How does a protein grip a surface that is part charge and part grease? On the site I want to discuss, arginine and lysine side chains stood among nonpolar patches, across helices and a loop. A binder had to accommodate both, and burying a charge without a partner is costly.

The target was an RNA polymerase sigma-70 region 2 domain-containing protein from a Verrucomicrobiota bacterium, possibly just one domain of it: MDNHEQFTRRWTEAQPIVAGYINAVVADFQEAEDLLQNVAVILLRKFPEYDAQRPFVAWAIGIAKREVLMARRHHARNFLCYPTIAMDNKNVIDNRGHR

The starting binder was a nanobody: QVKLEESGGGLVQAGGSLRLSCAASGSTDSLDNMGWFRQAPGKEREFVADIDLDIGFIYYADSVKGRFTIYRDNYKNTVYLQMNSLKPEDTAVYYCNAQDGEPFDKYWGQGTQVTVSS

The predicted pose of the binder on its target:
Amino acid sequence: MDNHEQFTRRWTEAQPIVAGYINAVVADFQEAEDLLQNVAVILLRKFPEYDAQRPFVAWAIGIAKREVLMARRHHARNFLCYPTIAMDNKNVIDNRGHR
Amino acid sequence: QVKLEESGGGLVQAGGSLRLSCAASGSTDSLDNMGWFRQAPGKEREFVADIDLDIGFIYYADSVKGRFTIYRDNYKNTVYLQMNSLKPEDTAVYYCNAQDGEPFDKYWGQGTQVTVSS
Repeated sequence: MDNHEQFTRRWTEAQPIVAGYINAVVADFQEAEDLLQNVAVILLRKFPEYDAQRPFVAWAIGIAKREVLMARRHHARNFLCYPTIAMDNKNVIDNRGHR
Repeated sequence: QVKLEESGGGLVQAGGSLRLSCAASGSTDSLDNMGWFRQAPGKEREFVADIDLDIGFIYYADSVKGRFTIYRDNYKNTVYLQMNSLKPEDTAVYYCNAQDGEPFDKYWGQGTQVTVSS
């Protein structure tokens, strides 16, 4: 069986759950769609490393969490380009899905 | 390095209950998931349950869903597996497993025997 066919079957089952997570923690629709696409590309590229004894969706959520974190660090750095008392943890960063 | 220690296995009659514990120690800050696998004699190790340590998503194998419950102690780096309505086919060595996020290193406990008599 082709690795791409095996991946496609597993991703088809996992994608609604991954999309639900991303949409719950990322408010901007286009950013959420871009992140979902990035997760799919990363999962496909890393599929040979996937441990089939573990649920695919758990692995996919782990990748999605990492991609959301990277996106938040990029946004936080862009907003925190000057010394400010209010920008580190209280008003901007804490509202971006630390749950 | 992460060290995992299981406890709580034993012998129980069909229909009975057991609770397994797995305590993680060492460099645990980077762990994404903790969970349980099991291996019966002559069979391949199989997935049982898993909990995401950050967002709390829980996953079960179909064969245990509704009978087993995984949960964690937020203060002790410990996960538990409550096993109810046990069947003889649940007889296995149960292994605690943990994974970090990158590079997806896996950590395994030594295993604890669960034996369910008919």

Nobody measured binding here; every structure and outcome came from a prediction model. I number residues sequentially along each chain, without an antibody numbering scheme. Each mutant was made from, and compared with, the best design up to that point, which I call the template.

We began with D52L and D54F, which together were predicted to harm binding. Both aspartates, in the binder's CDR2, had rested against the target's Lys65, and Asp52 had formed a salt bridge with it. The mutant could not be placed reliably on the target. Removing both acids beside a lysine may have been the cost, but their effects could not be separated.

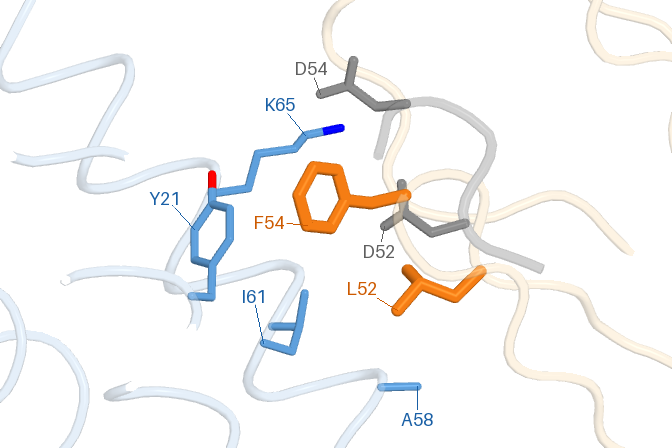
D52L and D54F near the target's Tyr21, Ala58, Ile61 and Lys65, with old side chains gray, new ones orange and target residues blue. Dashes in these pictures mark polar contacts in a single prediction; only those that persist from model to model count as bonds in the text.

Relative to the template, F57L with E102Q weakened the predicted association. The binder's Phe57, in CDR2, had lain against the target's Tyr21 and Ile61, and its Glu102, in CDR3, against Arg66. No dependable pose emerged. Losing either the broad aromatic face or the negative charge could have been responsible.

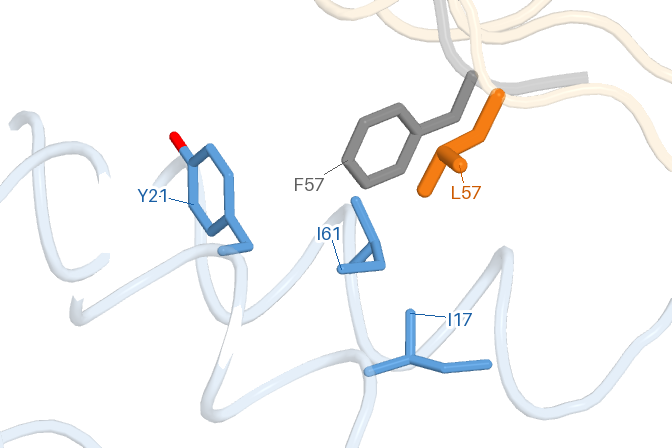
F57L with the target's Ile17, Tyr21 and Ile61.

Next came N33D with K106N, a mutant expected to bind more weakly than the template. Asn33, in CDR1, had touched the target's Arg54, while Lys106, in CDR3, had paired with the target's Asp51. An acid near that arginine might sound attractive, but the pose became uncertain, so I could not tell whether a new ion pair replaced the old one.

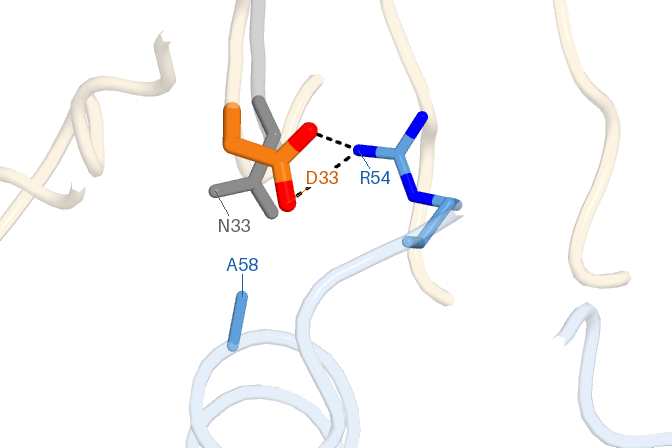
N33D with the target's Arg54 and Ala58.

The combination of D32N, F104E and K106D was highly favorable for predicted binding. In CDR1, position 32 exchanged its salt bridge with the target's Lys65 for a hydrogen bond. In CDR3, position 106 reversed its charge, leaving the target's Asp51 and pairing with Arg54, which lost its bridge to the binder's Asp50. Position 104 gave up contact with the target's Trp59 and Ile63 and put an acid near the target's Glu49, hardly an obvious benefit. The new Arg54 pairing was a plausible source of the gain, though no mutation was isolated. All three entered the template.

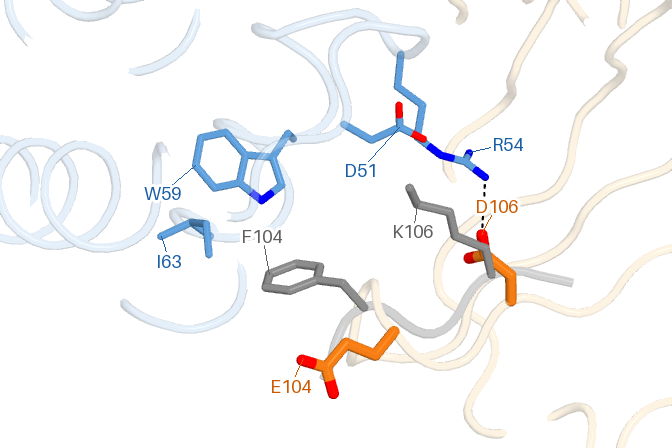
F104E and K106D with the target's Asp51, Arg54, Trp59 and Ile63.

With I55W and D106E in place, the binder fell far below that new template in the prediction. Ile55, in CDR2, had nestled against the target's Tyr21 and Lys65, and Asp106 had held Arg54. The model found no convincing arrangement. Tryptophan may have been too bulky, or glutamate's extra methylene may have misplaced the charge.

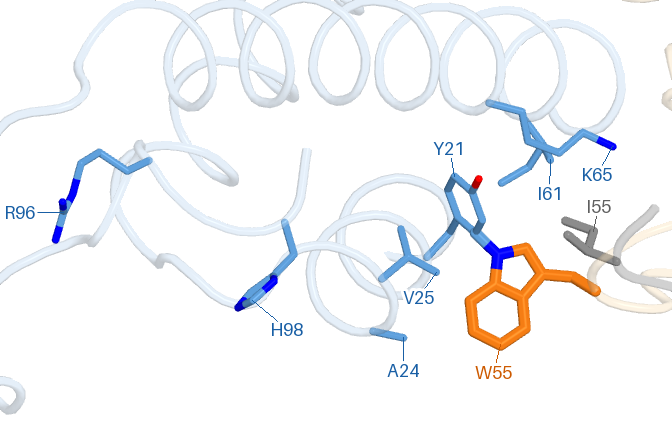
I55W amid target residues including Tyr21, Ile61 and Lys65.

G101A alone was computed to be harmful to binding, and the template kept its glycine. This CDR3 residue had only grazed the target's Arg66. Alanine made a backbone hydrogen bond to it, and the binder's framework Arg45 gained a hydrogen bond to the target's Gln53. Those added contacts did not explain the loss.

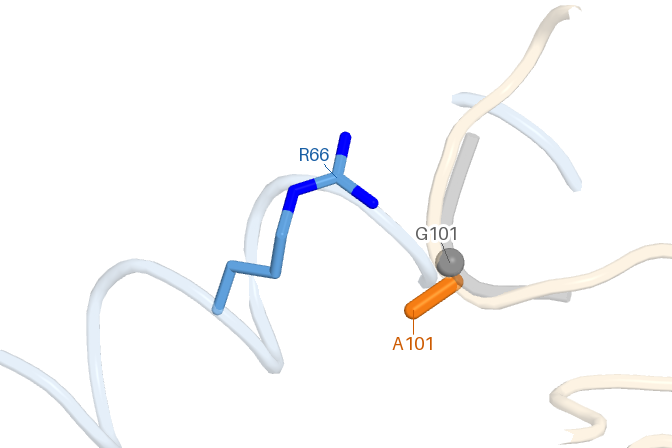
G101A with the target's Arg66, the old binder overlaid on the new pose.

D52Q, Q99L and P103L together greatly weakened the modelled association. Asp52 had been paired with the target's Lys65; in CDR3, Gln99 had hydrogen-bonded to Arg54, and Pro103 had brushed Trp59. The mutant had no trustworthy pose. Leucine could not supply glutamine's side-chain hydrogen bond, which was one possible cause among several.

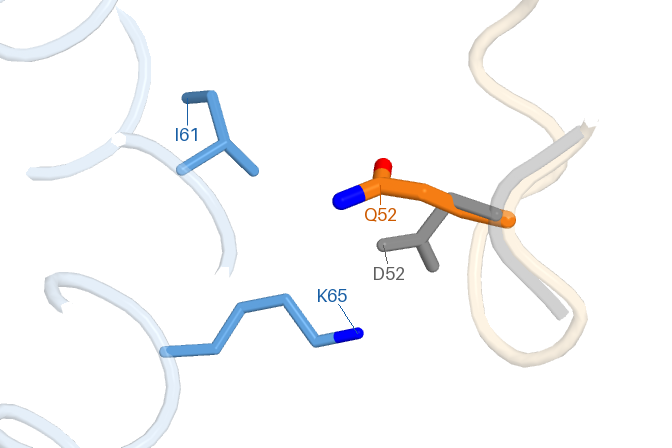
D52Q with the target's Ile61 and Lys65, overlaid on the template's pose.

We then evaluated I55P, Y59H and P103E, and this binder was predicted to bind far more weakly than the template. Besides altering Ile55 and Pro103, it replaced the CDR2 tyrosine that had covered the target's Val57 and Ala58. Its placement was unresolved. Histidine offered less nonpolar surface, and moving prolines in and out could have reshaped both loops.

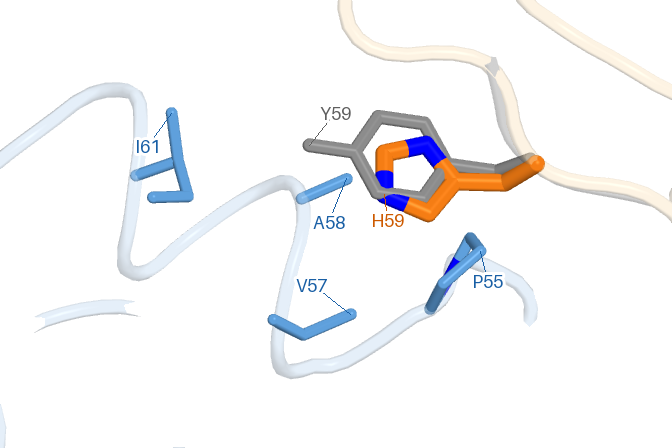
Y59H with the target's Pro55, Val57, Ala58 and Ile61, overlaid on the template's pose.

Q99K with G101A was strongly unfavorable for computed binding. Where the binder's Gln99 had hydrogen-bonded to the target's Arg54, lysine now set one positive charge beside another. The pose shifted, and Ala101 again made its backbone hydrogen bond to Arg66. Since G101A alone had cost less, I inferred that repulsion added to the damage.

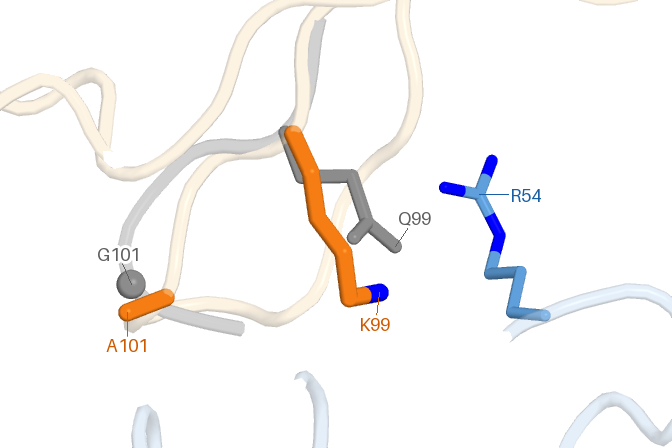
Q99K and G101A with the target's Arg54, the old binder overlaid on the new pose.

Carrying N32K and Q99D, the binder was predicted to underperform the template by a wide margin. Asn32 had hydrogen-bonded to the target's Lys65, and Gln99 to Arg54. Without a reliable pose, I could only suspect that lysine facing lysine was costly, or that aspartate was too short to take over glutamine's role.

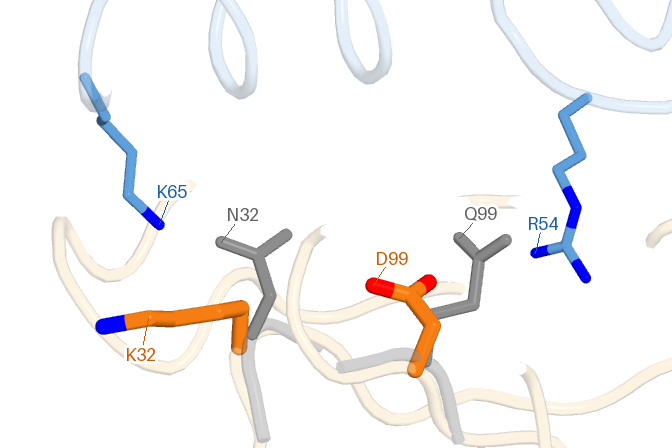
Q99D and N32K with the target's Arg54 and Lys65, overlaid on the template's pose.

For predicted binding, S30T was essentially inconsequential. Neither serine nor threonine at this CDR1 position kept a steady contact with the target, although the pose moved. The extra methyl group apparently had little to act on, and the template stayed as it was.

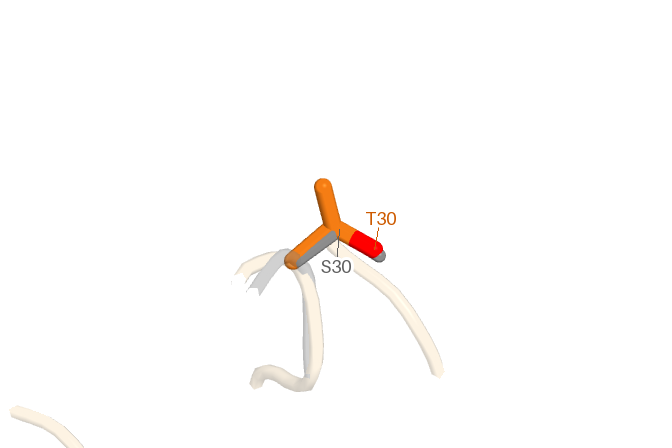
S30T, with the old binder overlaid on the new pose and no target residue near enough to draw.

Relative to the template, I55Q sharply weakened the predicted association. The binder's isoleucine had lain against the target's Tyr21 and Lys65, and with glutamine the model could not settle on a pose. This single mutation suggested that the spot needed a compact, nonpolar side chain, consistent with the earlier losses involving tryptophan and proline.

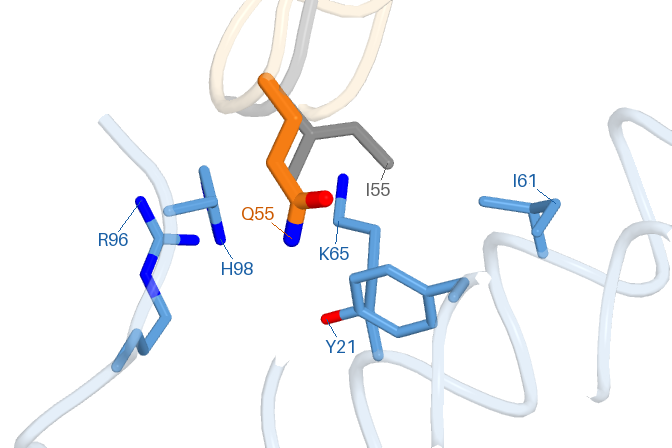
I55Q amid target residues including Tyr21, Ile61 and Lys65, overlaid on the template's pose.

Next we evaluated S30T, G56S and Q99R, giving a binder expected to bind far more weakly. Positions 30 and 56, the latter in CDR2, had no steady target contact before or after. In a shifted pose, Arg99 still touched the target's Arg54, but like charges had replaced the hydrogen bond. As with lysine there, repulsion seemed the likeliest explanation.

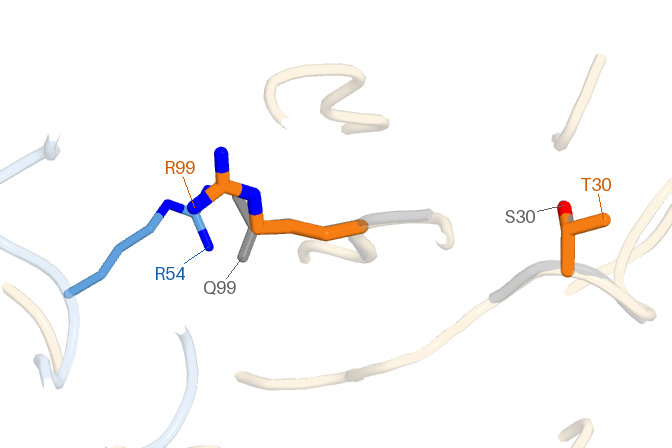
Q99R and S30T with the target's Arg54, the old binder overlaid on the new pose.

D54Y with G101R was very unfavorable in the model. The binder's Asp54 had formed a salt bridge with the target's Lys65 in this template, and Gly101 had sat at the edge of Arg66. No credible pose remained. The mutant removed an acid and added a base near two positive residues, and either change might have hurt.

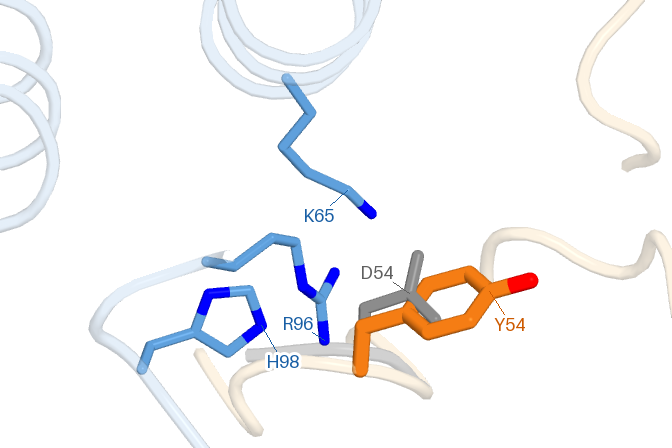
D54Y with the target's Lys65, Arg96 and His98, overlaid on the template's pose.

With D54S, Y59T and N97S in place, predicted binding dropped far below the template's. The original residues had supplied, respectively, the bridge to the target's Lys65, cover for Val57 and Ala58, and a CDR3 hydrogen bond to Arg54. The pose was again uncertain. All three replacements were smaller, and perhaps they no longer reached their partners.

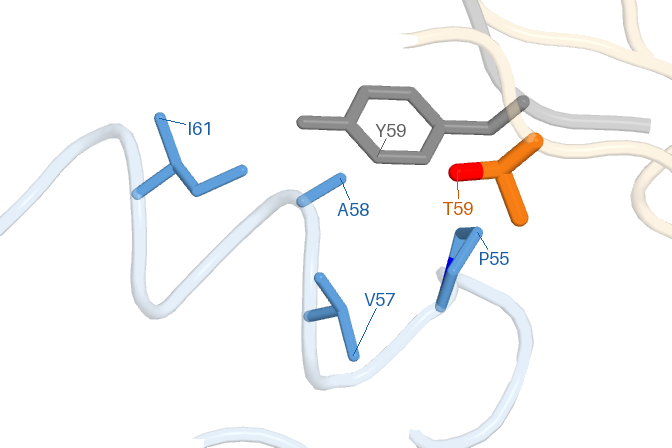
Y59T with the target's Pro55, Val57, Ala58 and Ile61.

D52I alone was predicted to be greatly beneficial for binding. The binder's aspartate had paired with the target's Lys65, whereas isoleucine settled against Val57, Ala58 and Ile61. The pose shifted: Asn32 left Lys65 for the target's Ala58 backbone and Gly62, and the binder's Leu31 gained a backbone hydrogen bond to Lys65. Phe57 lost contact with the target's Ile61, and Tyr59 with Ala58.

I inferred that covering this nonpolar patch was worth more than the salt bridge. Remember that leucine at 52 had appeared in a losing mutant, but that one also lacked Asp54 and came from the earlier template. Ile52 was carried forward.

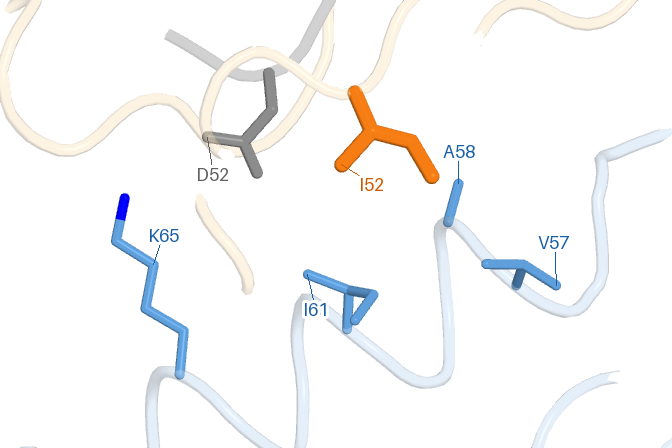
D52I with the target's Val57, Ala58, Ile61 and Lys65.

Relative to this template, G101A with E102M strengthened the predicted association. The binder's Glu102 had formed a salt bridge with the target's Arg66; methionine instead lay along Leu69, Met70 and Arg73, a good match for a flexible, nonpolar chain. Position 101 went from skimming the target's Gly62 to resting against Lys65 and Arg66, and the binder's Glu104 gained contact with Arg66 as the pose shifted. Alanine had hurt on an earlier template, so its effect may have depended on context, or methionine may have outweighed it. Both mutations were kept.

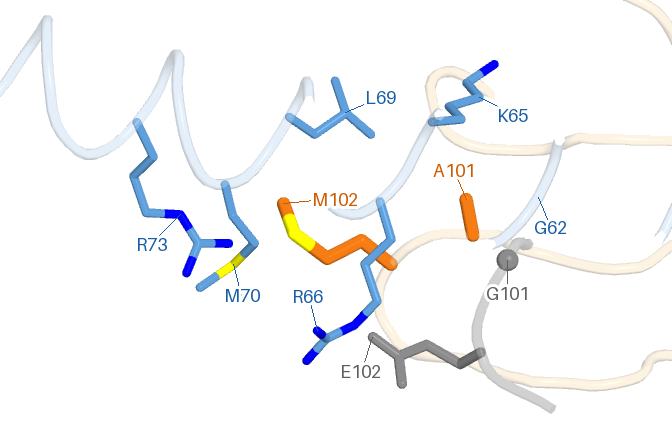
E102M and G101A with the target's Gly62, Lys65, Arg66, Leu69, Met70 and Arg73, the old binder overlaid on the new pose.

That mutant was the best overall, with a confidently modelled interface and predicted binding far better than at the start. It carried D32N, D52I, G101A, E102M, F104E and K106D: QVKLEESGGGLVQAGGSLRLSCAASGSTDSLNNMGWFRQAPGKEREFVADIILDIGFIYYADSVKGRFTIYRDNYKNTVYLQMNSLKPEDTAVYYCNAQDAMPEDDYWGQGTQVTVSS

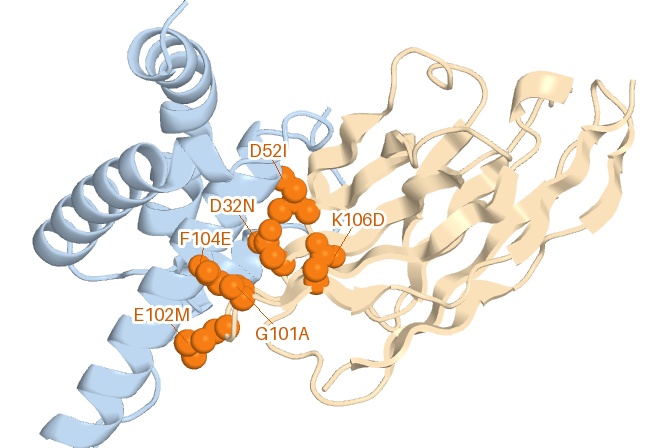
The final complex, with the target pale blue, the binder pale orange and side chains that differ from the start as orange spheres.

So what did this target want? The predictions favored nonpolar side chains over its helical patches: the binder's Ile52 on the target's Val57, Ala58 and Ile61, and its Ile55 on Tyr21 and Ile61. Single mutations supported both choices. In the final model, the binder's Phe57 also covered Ile17, its Tyr59 covered Pro55 and Val57, and its Met102 reached Leu69 and Met70, beside a small alanine at 101.

Around those patches, the predictions favored acids and neutral amides. The target's Arg54 was held by the binder's Asp106, Asn97 and Gln99. The binder's Asp54 paired with Lys65, its Glu104 paired with Lys46 and Arg66, and its Asn32 hydrogen-bonded to the target's backbone.

They disfavored a positive charge at binder position 99 and polar glutamine at 55. Every mutant that replaced Gln99, Asp54 or Tyr59 also lost ground, though always with other mutations present. Finally, the predictions did not favor keeping every salt bridge: at positions 52 and 102, the better designs gave one up and covered nonpolar surface instead.